The target was a cyclophilin-like fold protein from Furfurilactobacillus.

Target sequence: MLIMLSDTLTGSANQQSSNSNIVVQIGRQRFKATLNDSVAARNLQRKLPMSVKFCNSPGFEEKIADLKQPLRISGMTAGGNPDVGSIAYWSPDQRLVFYWGNVGYYQGIHIIGHFDGNKFRKTVQHLGPKQTVTIRATK

Starting nanobody, numbered sequentially rather than by an antibody scheme: DVQLVESGGGLVQPGGSLRLSCAASESISKIVMIAWYRQGPGEQRELVAVIFIDGSIKYADSVKGRFTISRDNAKNMVYLLMSNLRPEDTAVYYCNRYFRPPWGQGTQVTVSS

Computed backbone of the complex, before any changes:
């Protein structure tokens, strides 16, 4: 069956075409996360590894970082309702967003992944202004 | 980039009212969110109110029931109507596209008996 040959060739692609595991490094701590299969998540995956500077977002339980280049959002919904641990793209300002609390639905939020487990929360909540975060793919 | 210019601040007694204006240099009809922030002496800038393109609004707990944010897309204006003002509302008020530099000069609001 041609599908079985595709399984051999798509073994690595299945991780990239379905979900992709990443590591978010904040200082000396490393946190696992999973990117979903959205167009924005795949676009981000192809740009890894990256280092981005996060800053405060007064009034919202989130941390934001400007991306150098926009992510593609074609075919994605107009907004999203992130939960604690969501990783998203804020398309109006081309920002990567980590949610450490609930913020509700907003147009412009595109959910692209999630931290694995809950160990990220206190570290993300206390990210200092302009703190550099490194994001890399796992094999 | 859209430039936002604040005006309408002043000196007012406790319990008084002021309306702040935020004039945009370009059309705001496609801007997803515009917010008012304030910064008191020696304090960090804090969110006061935000209005989204779909008309939804968020207020800081300290101003709920006293302040009203609105937008007029035809005039490229965002307003903050402040009622029942308190001394702790004293600050420089800024309007901005979701905490995004550069900031305007702001408008001073002073609530003093």
């Amino acid at each position: 069956m041609l599908i079985m040959l595709s399984d051999t060739l798509t073994g690595s692609a299945n991780q990239q075409s379905s979900n992709s595991n990443i590591v978010v490094q904040i200082g000396r701590q490393r946190f696992k996360a999973t990117l979903n299969d959205s167009v924005a998540a795949r676009n981000l995956q192809r740009k890894l590894p990256m280092s981005v500077k996060f800053c405060n977002s007064p009034g919202f339980e989130e941390k934001i970082a400007d991306l150098k280049q926009p992510l593609r959002i074609s075919g994605m919904t107009a907004g999203g309702n992130p939960d604690v641990g969501s990783i998203a793209y804020w398309s109006p300002d081309q920002r990567l967003v980590f949610y450490w609390g609930n913020v509700g639905y907003y147009q412009g939020i595109h959910i692209i992944g999630h931290f694995d487990g809950n160990k990220f929360r206190k570290t993300v909540q206390h990210l200092g202004p302009k703190q550099t975060v490194t994001i890399r793919a796992t094999k | 980039d859209v430039q936002l210019v604040e005006s309408g601040g002043g000196l007012v007694q406790p319990g008084g009212s002021l309306r702040l204006s935020c004039a945009a240099s370009e059309s705001i009809s496609k801007i997803v969110m515009i917010a008012w922030y304030r910064q008191g002496p020696g304090e960090q800038r804090e969110l006061v109110a935000v209005i989204f393109i779909d008309g939804s609004i968020k207020y800081a707990d300290s101003v709920k029931g006293r302040f009203t944010i609105s937008r007029d897309n035809a005039k490229n204006m965002v307003y903050l109507l402040m009622s029942n003002l308190r001394p702790e509302d004293t600050a420089v008020y800024y309007c901005n596209r979701y905490f995004r530099p550069p900031w305007g000069q702001g408008t001073q609001v002073t609530v003093s008996s």

Every structure and effect described here was predicted by computer, and binding was never measured.

The first design changed the binder's Tyr98 to Arg, in CDR3. The tyrosine had hydrogen-bonded to the target's Ser57 and Glu62 and rested against Phe60 and Trp90. The replacement was expected to help and became the baseline. Arginine kept the Trp90 contact and a backbone hydrogen bond to Arg95 while forming a salt bridge with Glu62, so the gain probably came from pairing opposite charges.

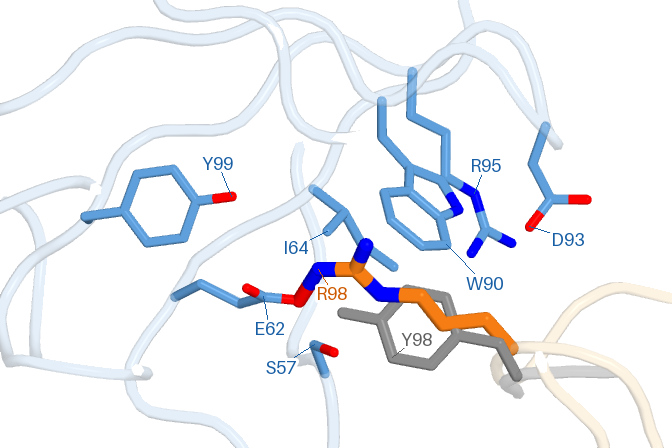
Tyr98 to Arg, with the old side chain in gray, the new one in orange, and target residues including Ser57, Glu62 and Trp90 in blue. In every panel, a dashed line is a polar contact in that particular model; the text counts only contacts that most of the models share.

In CDR2, Phe52, which lay against the target's Phe60 and Tyr106, was changed to His. This was expected to help and was carried forward. Histidine stayed on Tyr106 and hydrogen-bonded to the backbone of Gln107, while the binder's Met33 gained contact with Tyr106. A smaller side chain may have let the neighboring residues fit more closely.

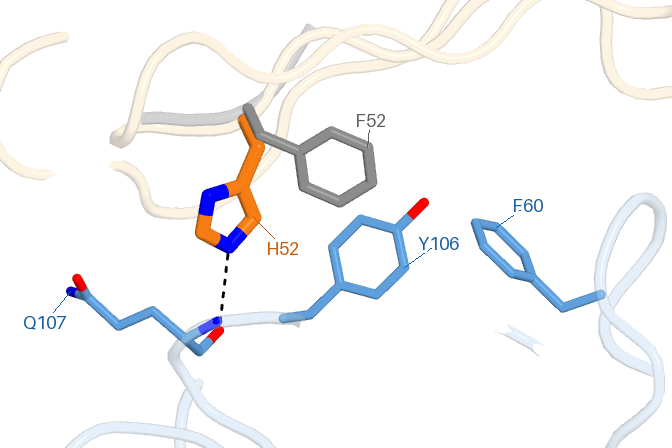
Phe52 to His, beside the target's Phe60, Tyr106 and Gln107.

The next design combined His52 to Leu with Ser56 to Thr. The histidine had engaged the target's Tyr106 and Gln107, while the serine only grazed Tyr106. Together the replacements were expected to help greatly, and both entered the baseline. Leu52 kept only the Tyr106 contact, and Thr56 remained peripheral. The binder's framework Leu47 reached Phe60, although its Val32 left Trp90. Better nonpolar packing may have outweighed the lost hydrogen bond, but neither replacement could be credited alone.

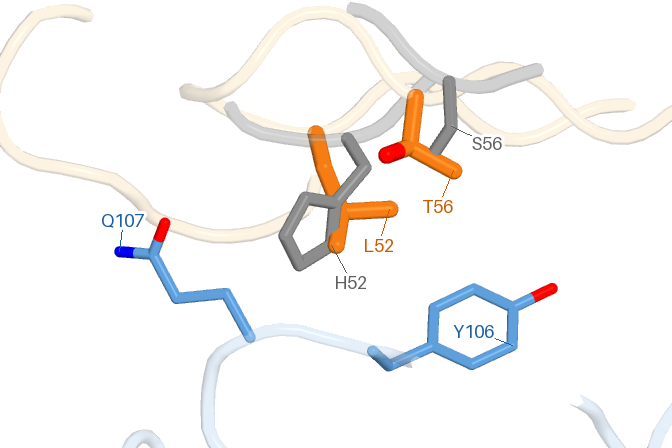
His52 to Leu and Ser56 to Thr, near the target's Tyr106 and Gln107.

Leu52 to Ile was then paired with Arg100 to Pro. Leucine had rested on the target's Tyr106; the CDR3 arginine, close to the like-charged Arg95, had held Asp93 through a salt bridge and a hydrogen bond to its backbone. The pair was expected to hurt badly. Ile52 still met Tyr106, but Pro100 merely brushed Arg95, and the binder's Arg98 traded Glu62 for Asp66. Disrupted charge pairing seemed the likeliest cause, though isoleucine may have contributed.

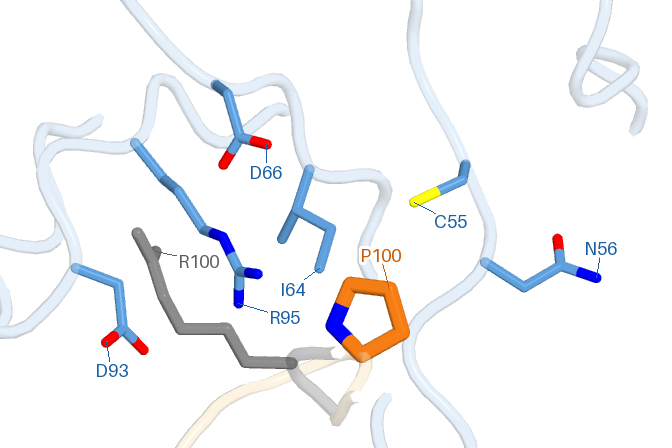
Arg100 to Pro, near the target's Asp66, Asp93 and Arg95.

Another design made Arg98 to Ser and Arg100 to Pro, at the residues that paired with the target's Glu62 and Asp93, respectively. This was expected to hurt severely. The model could not place the binder reliably, leaving no new contacts to interpret. Removing the partners of both acids plausibly left CDR3 poorly anchored.

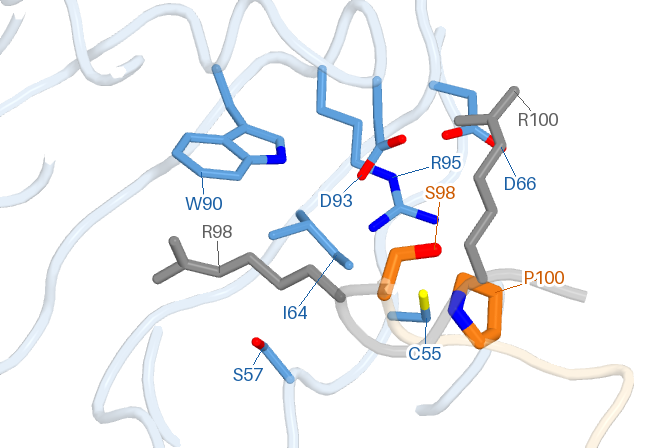
Arg98 to Ser and Arg100 to Pro, with the target's Trp90, Asp93 and Arg95.

Between those positions, Phe99 was changed to Pro. Its ring had covered the target's Pro58, and its backbone had hydrogen-bonded to Arg95. The replacement was expected to hurt substantially. Proline kept both interactions and also touched Ser57 and Phe60, but the binder's Arg98 lost its backbone bond to Arg95 and Met33 left Trp90. Proline's constrained backbone may have displaced these neighbors.

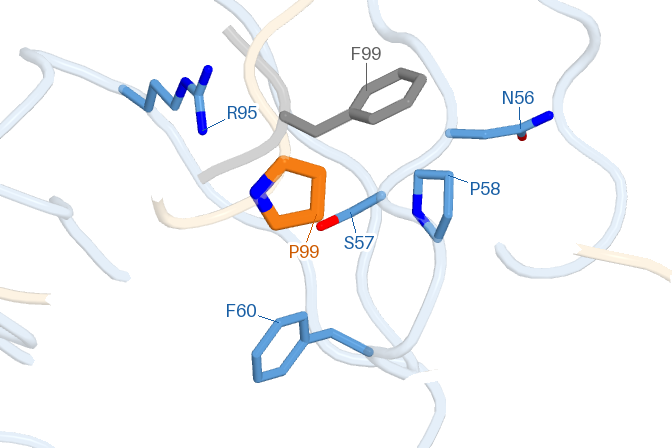
Phe99 to Pro, alongside the target's Ser57, Pro58, Phe60 and Arg95.

In CDR1, Met33 to Gln altered a side chain lying against the target's Trp90 and Tyr106. The change was expected to hurt a great deal. Glutamine hydrogen-bonded to Asp93 and lost both ring contacts, suggesting that a polar amide was a poor substitute for flexible, nonpolar methionine on this aromatic surface.

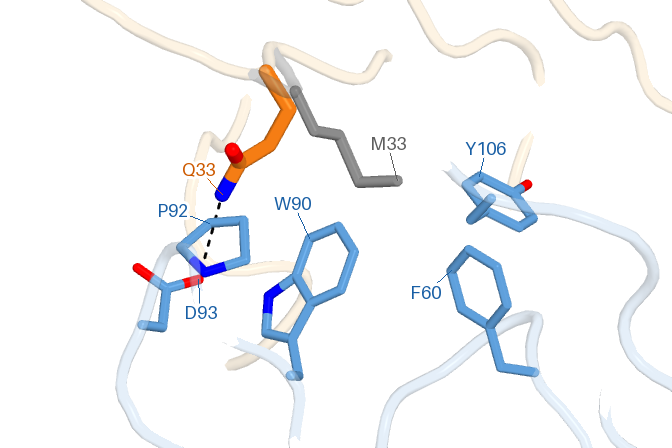
Met33 to Gln, among the target's Trp90, Asp93 and Tyr106.

Lys58 in CDR2, which hydrogen-bonded to the backbone of the target's Gly59 and lay along Phe60, was changed to Tyr. This was expected to hurt considerably. Tyrosine settled against Tyr106 instead, and the binder's Met33 shifted from Tyr106 to Phe60. The rigid ring apparently could not reproduce lysine's combination of a slender chain and a hydrogen-bonding tip.

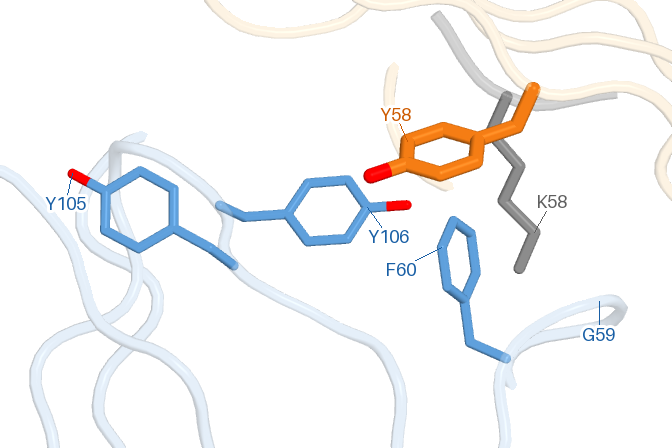
Lys58 to Tyr, with the target's Gly59, Phe60 and Tyr106.

Arg98 to Lys revisited the residue that touched the target's Phe60 and Trp90, paired with Glu62 and bonded through its backbone to Arg95. The replacement was expected to help, and it joined the baseline. Lysine made all the same contacts, so they did not explain the gain; its compact charged end may simply have fitted better beside the rings.

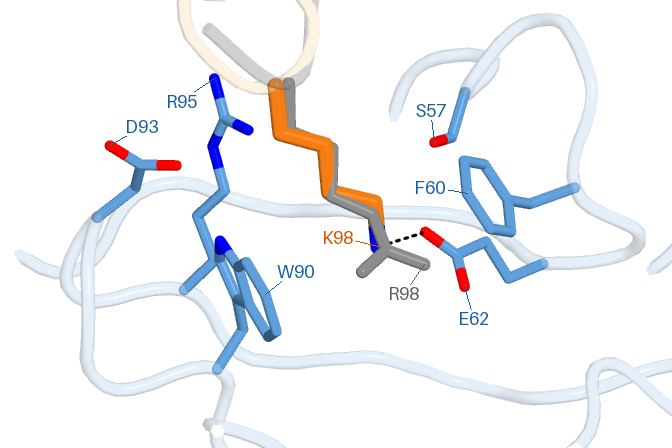
Arg98 to Lys, with the target's Phe60, Glu62, Trp90 and Arg95.

Lys98 to Arg was next combined with Arg100 to Thr, changing the respective partners of the target's Glu62 and Asp93. The combination was expected to hurt badly. Thr100 touched Ile64 and hydrogen-bonded to Arg95, while Arg98 abandoned Glu62 for Asp66 and Asp93. The binder's Lys58 and Phe99 also lost their usual contacts. Arg98 had held Glu62 when Arg100 was present, so losing the latter probably let the interface shift.

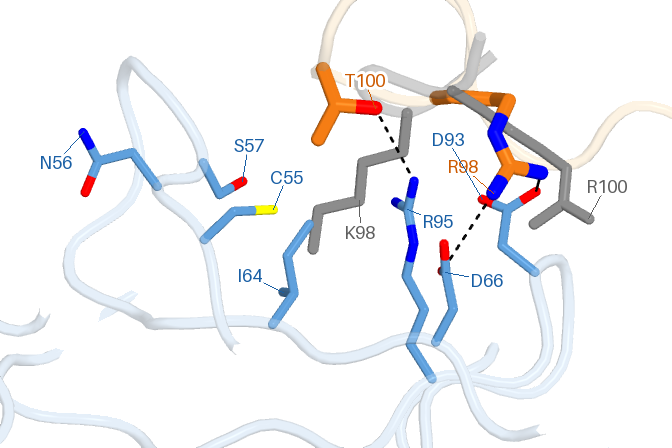
Lys98 to Arg and Arg100 to Thr, near the target's Ile64, Asp66, Asp93 and Arg95.

Met33 to Val and Lys98 to Gln came together. Methionine had spanned the target's Trp90 and Tyr106, and lysine had reached past Phe60 and Trp90 to Glu62. This design was expected to hurt markedly. Val33 touched only Trp90, and Gln98 hydrogen-bonded to that residue but lost Glu62. The binder's Arg97 also lost its salt bridge to Asp93. Shorter reach at one position and missing charge at the other could both have mattered.

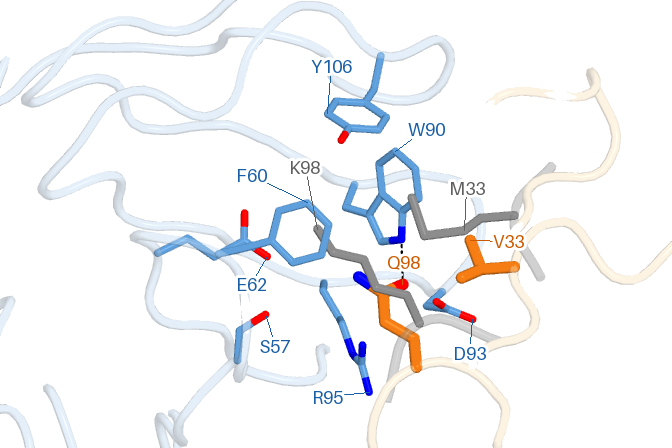
Met33 to Val and Lys98 to Gln, with the target's Glu62, Trp90 and Tyr106.

Arg100, which gripped both the side chain and backbone of the target's Asp93, was changed to Asn. By itself, this was expected to hurt greatly. Asparagine still hydrogen-bonded to Asp93 but could not form a salt bridge. Arginine's charge and length therefore seemed to be worth more than any relief from repulsion by the target's Arg95.

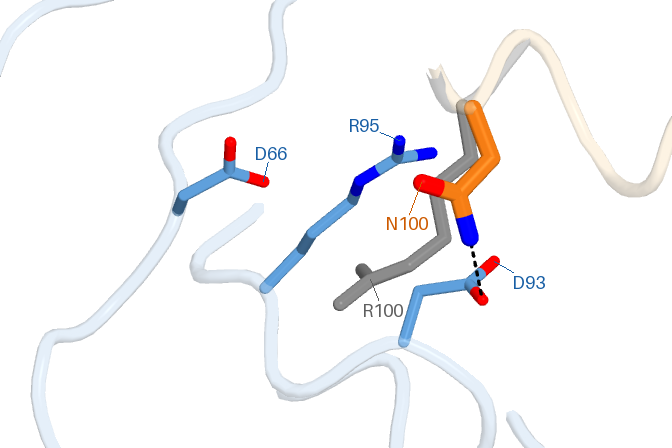
Arg100 to Asn, beside the target's Asp66, Asp93 and Arg95.

Leu52 to Phe returned the starting residue to the position resting on the target's Tyr106. It was expected to hurt. Phenylalanine kept that contact, but the binder's Met33 lost Tyr106 and its Leu47 lost Phe60. As the earlier histidine result had suggested, this ring may have been too bulky for its neighbors to pack well.

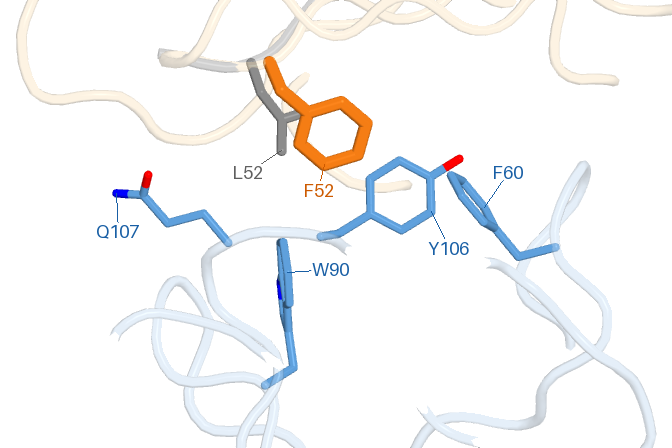
Leu52 to Phe, among the target's Phe60, Trp90, Tyr106 and Gln107.

Phe99 to Gly removed the ring lying on the target's Pro58, at a position whose backbone bonded to Arg95. The replacement was expected to hurt severely. Glycine made only glancing contact with Arg95, and the binder's Lys58 moved from Gly59 and Phe60 to Tyr106. Together with the proline result, this suggested that phenylalanine supplied both packing and a suitable loop shape.

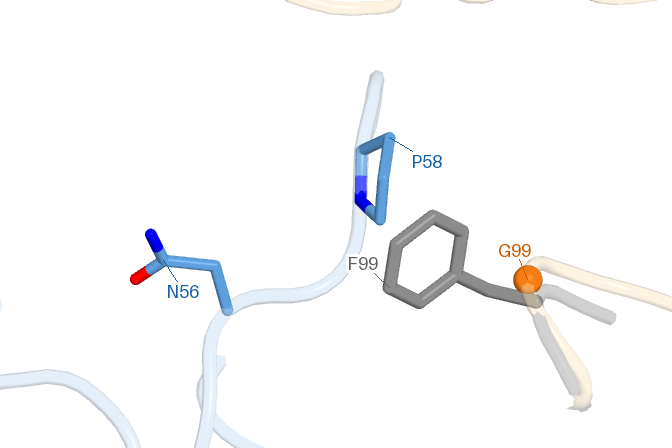
Phe99 to Gly, next to the target's Asn56 and Pro58.

Ile53 in CDR2, which scarcely reached the target's Gln107, was changed to Trp. This was expected to hurt substantially. Tryptophan gained a hydrogen bond to Gln107, so the contacts did not account for the loss. The large ring may have been awkward to accommodate in the loop.

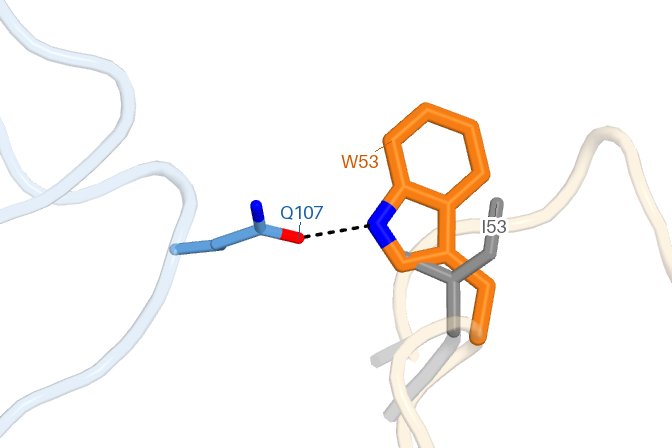
Ile53 to Trp, beside the target's Gln107.

Val50 to Ser was combined with Leu52 to Pro. Valine had only skimmed the target's Phe60, while leucine lay on Tyr106. The pair was expected to make little difference, and the baseline stayed unchanged. Ser50 remained marginal and Pro52 kept Tyr106, while the binder's Val32, Met33 and Ile53 gained contacts with Trp90, Phe60 and Gln107, respectively. A compact residue at 52 seemed acceptable, although the two replacements could have offset each other.

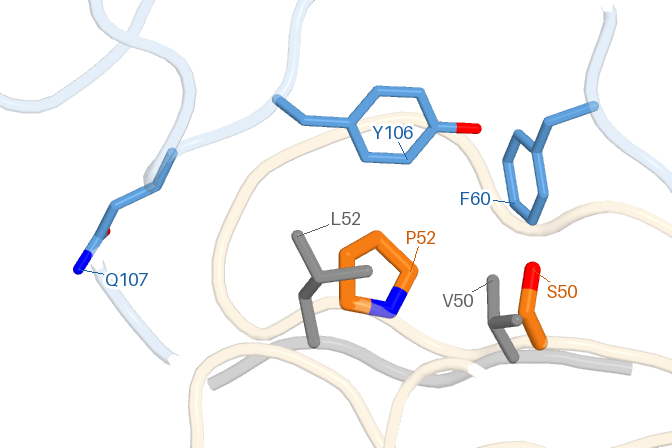
Val50 to Ser and Leu52 to Pro, near the target's Phe60, Tyr106 and Gln107.

Lys98 to Thr shortened the side chain that ran past the target's Phe60 and Trp90 to Glu62. It was expected to hurt badly. Threonine touched only Asp93, and the binder's Arg100 lost its salt bridge to that residue. A short, neutral side chain apparently could neither reach Glu62 nor keep the rest of CDR3 in place.

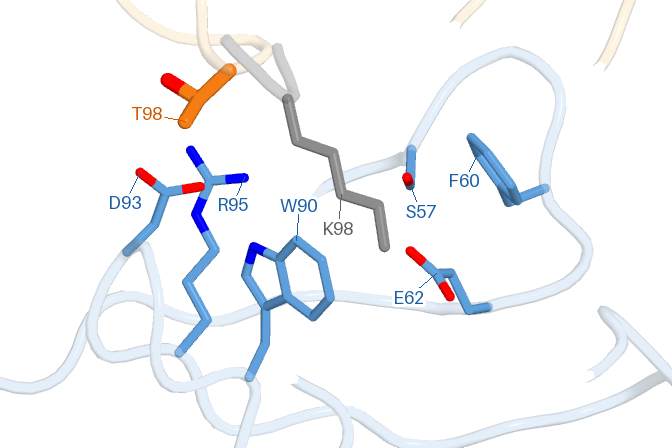
Lys98 to Thr, with the target's Phe60, Glu62, Trp90 and Asp93.

The best design overall carried Phe52 to Leu, Ser56 to Thr and Tyr98 to Lys. Its interface was modeled with confidence, and together these replacements were expected to help greatly relative to the starting nanobody.

Final sequence: DVQLVESGGGLVQPGGSLRLSCAASESISKIVMIAWYRQGPGEQRELVAVILIDGTIKYADSVKGRFTISRDNAKNMVYLLMSNLRPEDTAVYYCNRKFRPPWGQGTQVTVSS

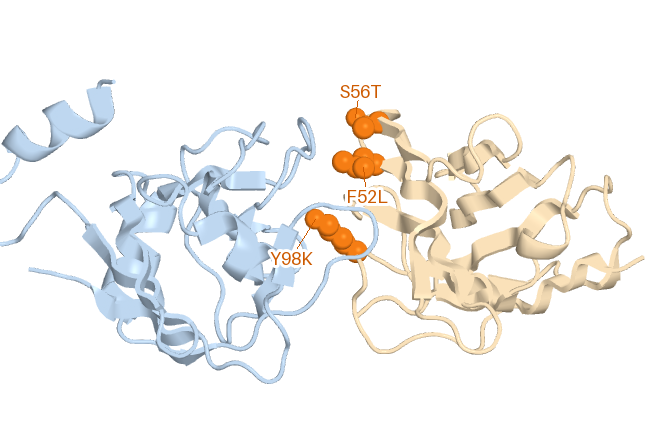
The final complex, with the target in pale blue, the binder in pale orange and side chains that differ from the start as orange spheres.

The predictions favored a binder that met this target's acidic residues with long, positively charged CDR3 side chains. Position 98 did best with lysine, followed by arginine, reaching Glu62 past the target's aromatic rings. Arg100 held Asp93, accompanied by Arg97, which was never varied. Between the charges, Phe99 covered Pro58, and the backbone at 98 and 99 bonded to Arg95.

Outside CDR3, the predictions favored flexible, nonpolar Met33 against the target's Trp90 and Tyr106, a modestly sized residue such as Leu52 on Tyr106, and Lys58 reaching the Gly59 backbone beside Phe60. They argued against short, neutral residues at 98 or 100, proline or glycine at 99, glutamine at 33, and bulky rings at 52, 53 or 58. A new hydrogen bond did not make up for a lost salt bridge or lost packing on the target's aromatic surface.